# Fitting a minibinder to a mixed nonpolar and acidic surface

This site poses a familiar chemical problem: its exposed aromatic and aliphatic side chains lie among carboxylates and backbone groups that are costly to take out of water. A binder has to cover the former without leaving the latter short of partners. The target is a DUF3846 domain-containing protein from Planctomonas sp. JC2975.

Target sequence: MLNGMLVNTEGAMRSVQVDDRNAVTLRWSRQAALGCDYLNVVRMSDGIDCWVDDEGLYRGEFNPVLTVMTDRTRYTSPLLGSGLFLGRIAATGAMASLTGEQIATIWQWWLAASREVTNAPVAV

Starting minibinder, 71 residues: MKKEEEYEFENLSPESVQKYLEKLLERLNGKKISPRVKRQLRIIFSFVTRYPNSSFFIRFIQFFDRLADRR

Structure prediction before any mutation:
């Protein structure tokens, strides 16, 4: 099991676990968490990856909190649907559980993004 | 040196930004885009016109522009 964080389109964040017994289970568990058929990833700093629905424009709803959170990479497009944060091992590219430091970092991104979104129009 | 996109937005009012983004949405009207996708683009548009980060705004404009050219 990998420990991750999920941010939904309403801006709520929660802990989640991803089943990593094998490559198929790992793929299906991330797809189930995001409610999607195809995965894409936004590479963040600090060894953190944000997994998203690759078809989010066509199937998802705009996620302003997630979009502002990922804007820190300076290469951001609007994100739709939920975002799933997991750790990434730099040497291998393998997925890993978020560390305590990474979770704290994600919390800081979320707090800053939530404050910014509160000062802007919310989705209808 | 100023970039072309930055020069276009150097003295923008919220009203001028909204008109520019509405022109982008009109370019998408000739594309086969579902009403659901159009709704999401309008929601993003509304957010972008109110978001104070100019770099983020420019990236959203580039996103819309690429979408209009491809779809």
């Amino acid at each position: 099991m990998l420990n991750g964080m999920l941010v939904n389109t309403e801006g709520a964040m929660r802990s989640v676990q991803v089943d990593d017994r094998n490559a198929v289970t790992l793929r299906w568990s991330r797809q189930a968490a995001l409610g999607c058929d195809y995965l894409n990833v936004v590479r963040m700093s600090d060894g953190i990856d944000c997994w998203v629905d690759d078809e989010g424009l066509y199937r998802g709803e705009f996620n302003p909190v997630l979009t502002v959170m990922t804007d820190r990479t300076r290469y951001t497009s609007p994100l739709l649907g939920s975002g799933l944060f997991l750790g990434r091992i730099a040497a291998t590219g393998a997925m890993a559980s978020l560390t305590g430091e990474q979770i704290a970092t994600i919390w800081q991104w979320w707090l800053a993004a939530s404050r910014e979104v509160t000062n802007a129009p919310v989705a209808v | 040196m100023k970039k072309e996109e930055e020069y276009e937005f150097e003295n923008l009012s919220p009203e001028s930004v909204q008109k520019y983004l509405e022109k982008l949405l009109e370019r998408l009207n000739g594309k086969k885009i579902s009403p659901r996708v159009k709704r999401q683009l309008r929601i993003i548009f509304s957010f972008v016109t109110r978001y104070p980060n100019s770099s983020f705004f420019i990236r959203f404009i580039q996103f819309f522009d690429r979408l209009a050219d491809r779809r």

Every structure and every verdict on binding here comes from computation, with no experimental data behind it. Each variant is made from, and compared with, the best design so far, called the working design.

## Helix 3 and the surface around target Phe62

The first variant combines Gln40Asn and Ile44Leu in binder helix 3. Gln40 lies against target Glu61 and Leu80 and hydrogen bonds to the Phe62 backbone, while Ile44 touches target Phe62, Pro78 and Leu80. Predicted binding is weaker. No reliable pose emerges, so one can only guess that the shorter amide or the altered branching spoils the fit.

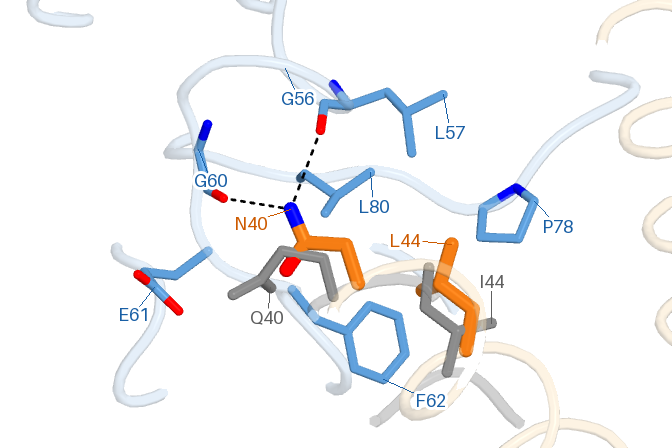
Gln40Asn and Ile44Leu near target Glu61, Phe62, Pro78 and Leu80, with old side chains gray, new ones orange and target residues blue. These views use one predicted model apiece and draw its polar contacts as dashes; the text counts only contacts that most of the models share.

Next come Phe47His in helix 3 and Tyr51Phe in the following loop. Phe47 sits among target Phe62, Pro64, Val68, Val117 and Ala120. Tyr51 touches target Val68 and Glu116, hydrogen bonding to the latter. This variant ranks lower, and its placement is uncertain. A polar imidazole plausibly suits that greasy patch poorly, although the two mutations are not separated here.

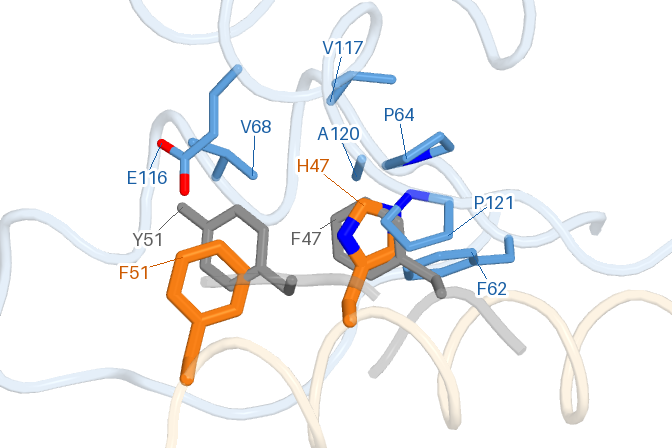
Phe47His and Tyr51Phe with target Phe62, Val68, Glu116 and Val117.

Arg36His and Ile43Lys both alter helix 3. Arg36 rests on target Arg59 and hydrogen bonds to the backbone of Arg59 and Gly60, and Ile43 touches target Phe62. The modelled interaction gets stronger, and both mutations enter the working design.

His36 keeps the Gly60 bond and lies against target Tyr58. Lys43 still touches Phe62 but adds a salt bridge to target Glu61, which also gains a hydrogen bond from binder Gln40. Lysine seems suited to this boundary, offering methylenes to the ring and a charge to the acid. Removing an arginine from beside a target arginine may also help.

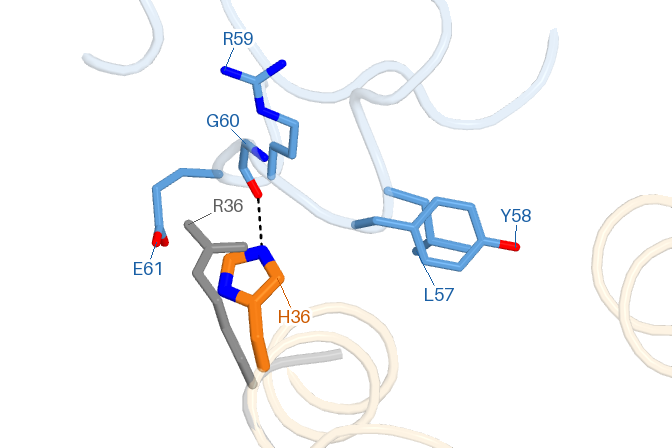
Arg36His beside target Tyr58, Arg59 and Gly60.

## The face formed by helices 3 and 4

Phe47Ile is paired with Phe63Asn in helix 4. Phe47 contacts target Phe62, Pro64, Val68 and Val117, and Phe63 covers target Leu57, Ser77 and Pro78. The result is a far poorer predicted binder, with no dependable pose to inspect. Giving up both rings probably removes too much nonpolar contact, but neither mutation can be blamed alone.

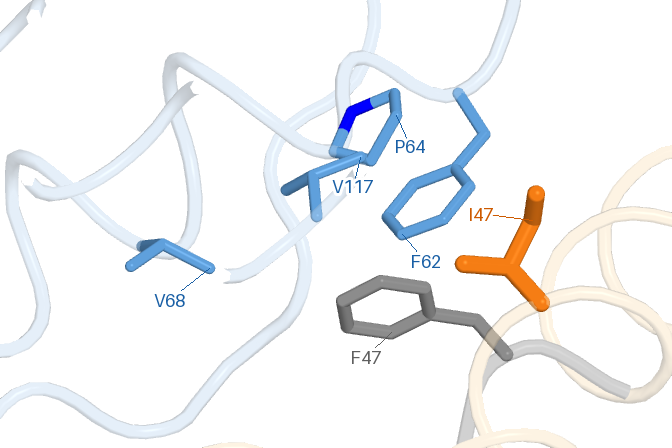
Phe47Ile among target Phe62, Pro64, Val68 and Val117.

Phe60Ala removes a helix 4 ring that touches target Pro78. The mutation is predicted to be harmless, but brings no gain and is not kept. Alanine still reaches Pro78, while binder Phe63 loses contact with target Ser77. The ring at position 60 appears dispensable.

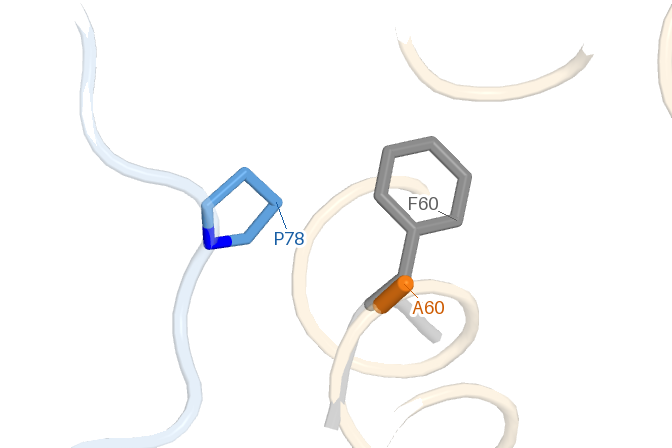
Phe60Ala next to target Pro78.

Lys43Phe replaces the lysine that pairs with target Glu61 and touches Phe62, while Arg66Met changes a helix 4 residue with no consistent target contact. The modelled interaction gets weaker. Phe43 only grazes Glu61 and Phe62, and Met66 finds no lasting partner. The lost salt bridge is the likeliest cause, since the ring offers little packing in exchange.

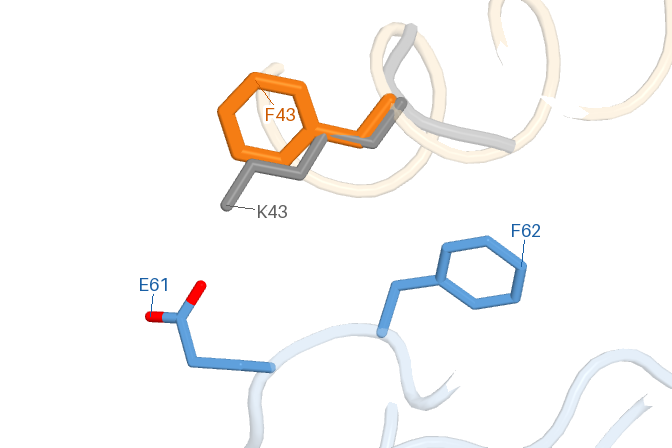
Lys43Phe with target Glu61 and Phe62.

Tyr51Phe is now made alone, removing the hydroxyl from a residue that touches target Val68 and hydrogen bonds to Glu116. Predicted binding is about the same, and the tyrosine stays. Phe51 still touches Glu116, binder Arg50 gains a hydrogen bond to the target Val117 backbone, and binder Phe63 leaves target Leu57. The Glu116 bond thus seems expendable or compensated, which points to Phe47His as the likelier problem in the earlier pair.

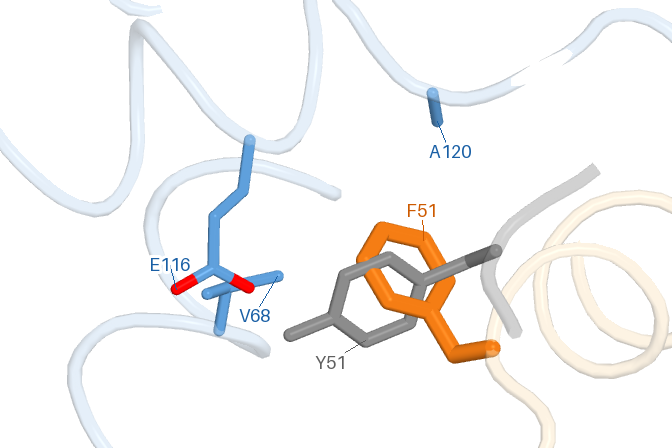
Tyr51Phe near target Val68, Glu116 and Ala120.

Arg50Val, at the end of helix 3, comes with Phe63Ile. In the working design Arg50 touches target Ala120, and Phe63 spans target Leu57, Ser77 and Pro78. The variant ranks higher, so both mutations are carried forward.

Val50 meets target Pro121 and Ala123, while Ile63 keeps only Pro78. Binder Arg59 gives up a salt bridge with target Asp71 and settles against Ser77. Compact branched side chains may fit these proline-containing surfaces better, though the contacts do not reveal which mutation supplies the gain.

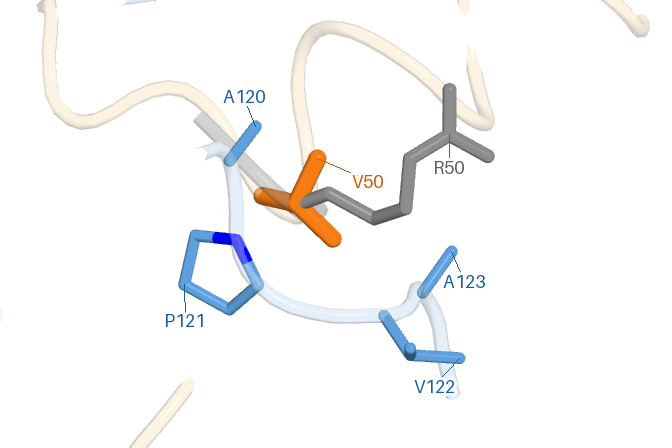
Arg50Val alongside target Ala120, Pro121, Val122 and Ala123.

## The flanks, from target Tyr58 to Asp71

His36Tyr and Val37Leu enlarge neighbouring residues early in helix 3. His36 touches target Tyr58 and bonds to the Gly60 backbone, and Val37 contacts target Leu57 and Tyr58. Predicted binding is much weaker, and the binder cannot be placed with confidence. Crowding or loss of the histidine's hydrogen bond could each be responsible.

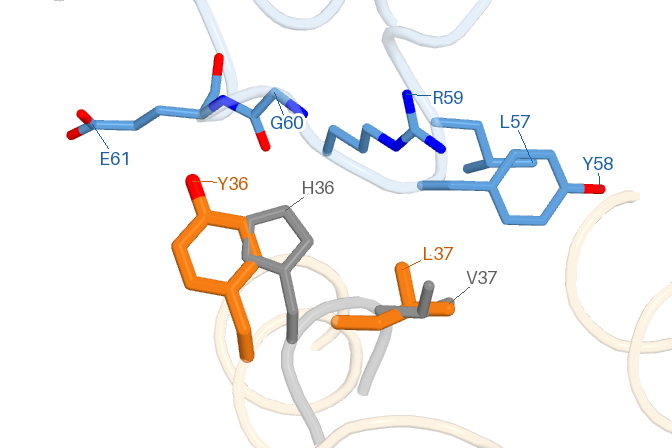
His36Tyr and Val37Leu near target Leu57, Tyr58 and Gly60.

Phe60Ala returns in a working design where Phe60 no longer makes sustained contact with the target. This time it is predicted to be helpful, and it is kept.

Ala60 only brushes target Pro78, but its surroundings rearrange. Binder Tyr51 switches its hydrogen bond from target Glu116 to Asp71, binder Phe56 moves from Asp71 to target Phe62, and Val50 gains target Ala120. Binder Arg59 loses a hydrogen bond to the target Arg74 backbone. Removing the ring probably lets the helices seat differently. Since the same mutation was neutral earlier, the benefit appears to depend on Val50, Ile63 or both.

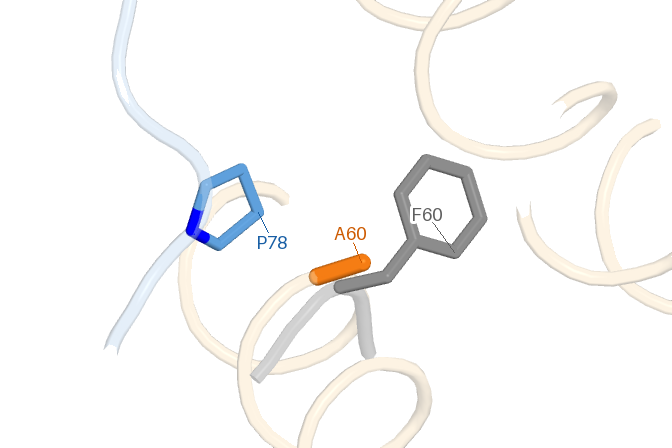
Phe60Ala and target Pro78.

Thr49Val and Tyr51Phe each remove a hydroxyl near the end of helix 3. Thr49 has no regular target partner, whereas Tyr51 now touches target Val68 and bonds to Asp71. This variant ranks far lower. Val49 just skims target Ala123, and Phe51 shifts to target Glu116 and Ala120. The tyrosine hydroxyl may matter more with Asp71 as its partner than it did with Glu116, although Thr49Val could contribute.

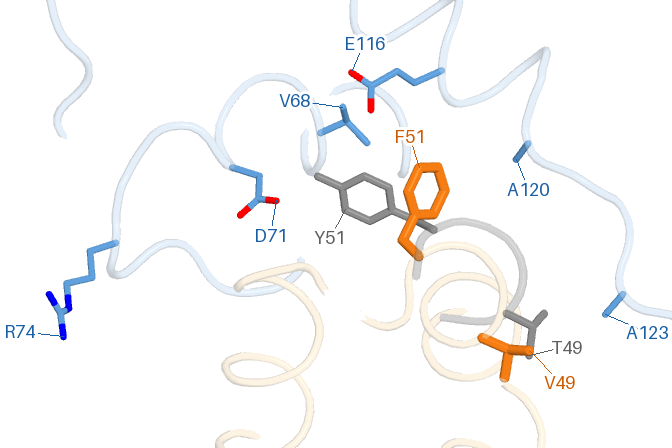
Tyr51Phe and Thr49Val with target Val68, Asp71, Glu116, Ala120 and Ala123.

Ile44Thr and Leu67Gln put a polar residue into each helix. Ile44 contacts target Phe62, Pro78 and Leu80, and Leu67 rests on target Leu57. The modelled interaction gets much weaker.

Thr44 retains only Pro78. Gln67 touches Leu57 and Tyr58, with a backbone hydrogen bond to the latter. Along helix 4, Ala60 and Phe64 pick up target Pro78 and Leu57 respectively, and Arg59 leaves target Tyr75. The additions apparently cannot repay the nonpolar packing lost at position 44, and taking glutamine out of water may carry its own cost.

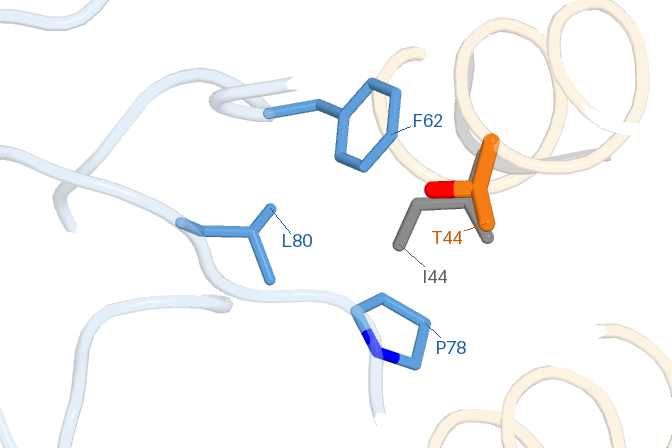
Ile44Thr with target Phe62, Pro78 and Leu80.

## The connecting loop and the ends of helix 3

Asn53Lys changes a loop residue that hydrogen bonds to target Asp71, and Asp69Glu lengthens a helix 4 residue with no persistent target contact. Together they give a better predicted binder, which becomes the working design.

Lys53 hardly reaches Asp71, Glu69 remains unengaged, and binder Arg59 regains its bond to the target Arg74 backbone. A positive charge near Asp71 could be favorable even without a salt bridge, but the contacts do not clearly explain this gain.

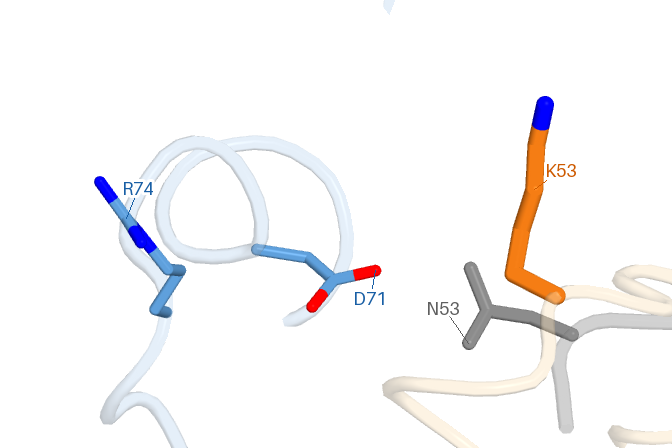
Asn53Lys near target Asp71 and Arg74.

His36Val replaces the imidazole that lies on target Tyr58 and bonds to the Gly60 backbone. It is predicted to be very harmful. Val36 has no stable contact with the target, and the losses spread: binder Val37 leaves target Leu57, Gln40 loses its bond to target Glu61, and Phe56 leaves target Phe62. Histidine probably helps position the whole helix by combining ring packing with a hydrogen bond.

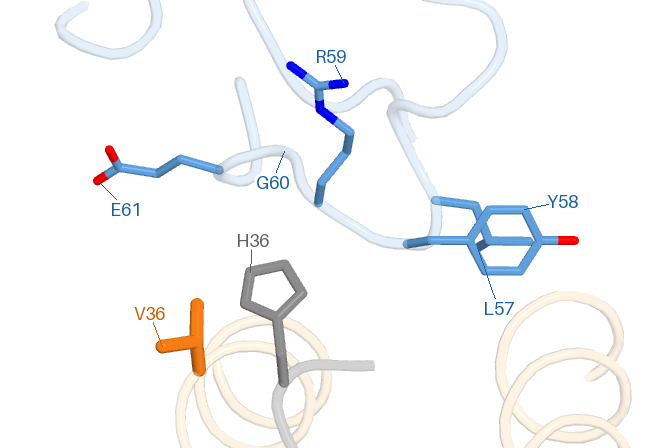
His36Val beside target Leu57, Tyr58, Gly60 and Glu61.

Tyr51Phe is next combined with Ile63Leu. Tyr51 touches target Val68 and Asp71, bonding to the latter, and Ile63 sits on target Pro78. Predicted binding is far weaker. Phe51 again moves to Glu116 and Ala120, Leu63 trades Pro78 for target Leu57, and binder Phe56 slips from target Phe62 and Pro78 onto Asp71. The repeated shift supports a role for the Asp71 hydrogen bond, though leucine may share the blame.

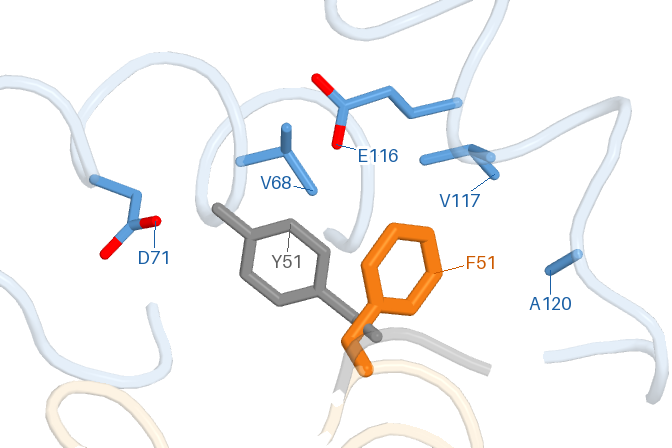
Tyr51Phe among target Val68, Asp71, Glu116 and Ala120.

Val50Ala trims the helix 3 side chain that touches target Ala120. The variant ranks much lower. Ala50 contacts target Pro121 instead, binder Tyr51 abandons Asp71 for Glu116 and Ala120, and Phe56 loses target Phe62. Valine's bulk may help steer its neighbour toward Asp71, in which case having the hydroxyl is not enough unless the surrounding packing aims it.

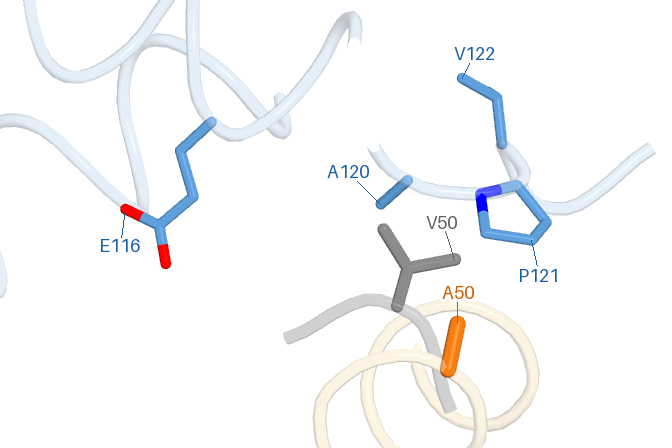
Val50Ala near target Glu116, Ala120 and Pro121.

## The whole interface

The best design carries Arg36His, Ile43Lys, Arg50Val, Asn53Lys, Phe60Ala, Phe63Ile and Asp69Glu. It ranks far higher than the start, and its interface is confidently predicted.

Final sequence: MKKEEEYEFENLSPESVQKYLEKLLERLNGKKISPHVKRQLRKIFSFVTVYPKSSFFIRAIQIFDRLAERR

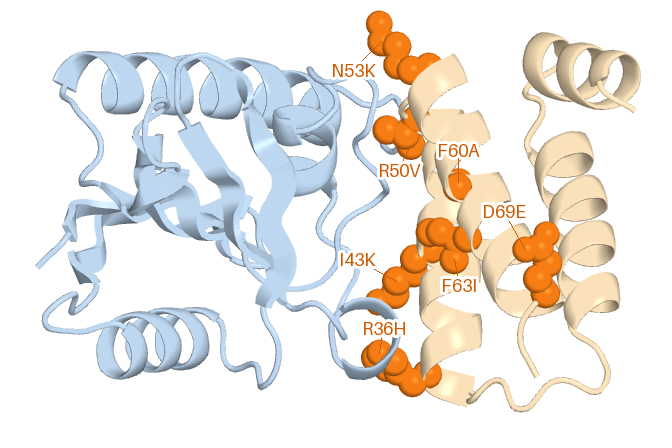
The final complex, with the target pale blue, the binder pale orange and side chains that differ from the start as orange spheres.

The predictions favor a nonpolar centre, with binder Ile44, Phe47 and Phe56 gathered around target Phe62. Aliphatic residues extend it: Val37 and Leu67 on target Leu57, Val50 on Ala120 and Ile63 on Pro78. With Val50 and Ile63 present, alanine is preferred to phenylalanine at position 60.

Around that centre, they favor polar groups with specific partners. Binder His36 bonds to the target Gly60 backbone, Gln40 and Lys43 engage target Glu61, Tyr51 and Ser55 bond to target Asp71, and Arg59 reaches the target Arg74 backbone.

They argue most directly against valine at 36 and alanine at 50. Paired mutations also caution against polar or smaller residues at 44 and 47, a shorter amide at 40, extra bulk at 36 and 37, and an aromatic ring in place of Lys43. Once Tyr51 faces Asp71, the predictions favor keeping its hydroxyl, even though it looks dispensable in the earlier arrangement.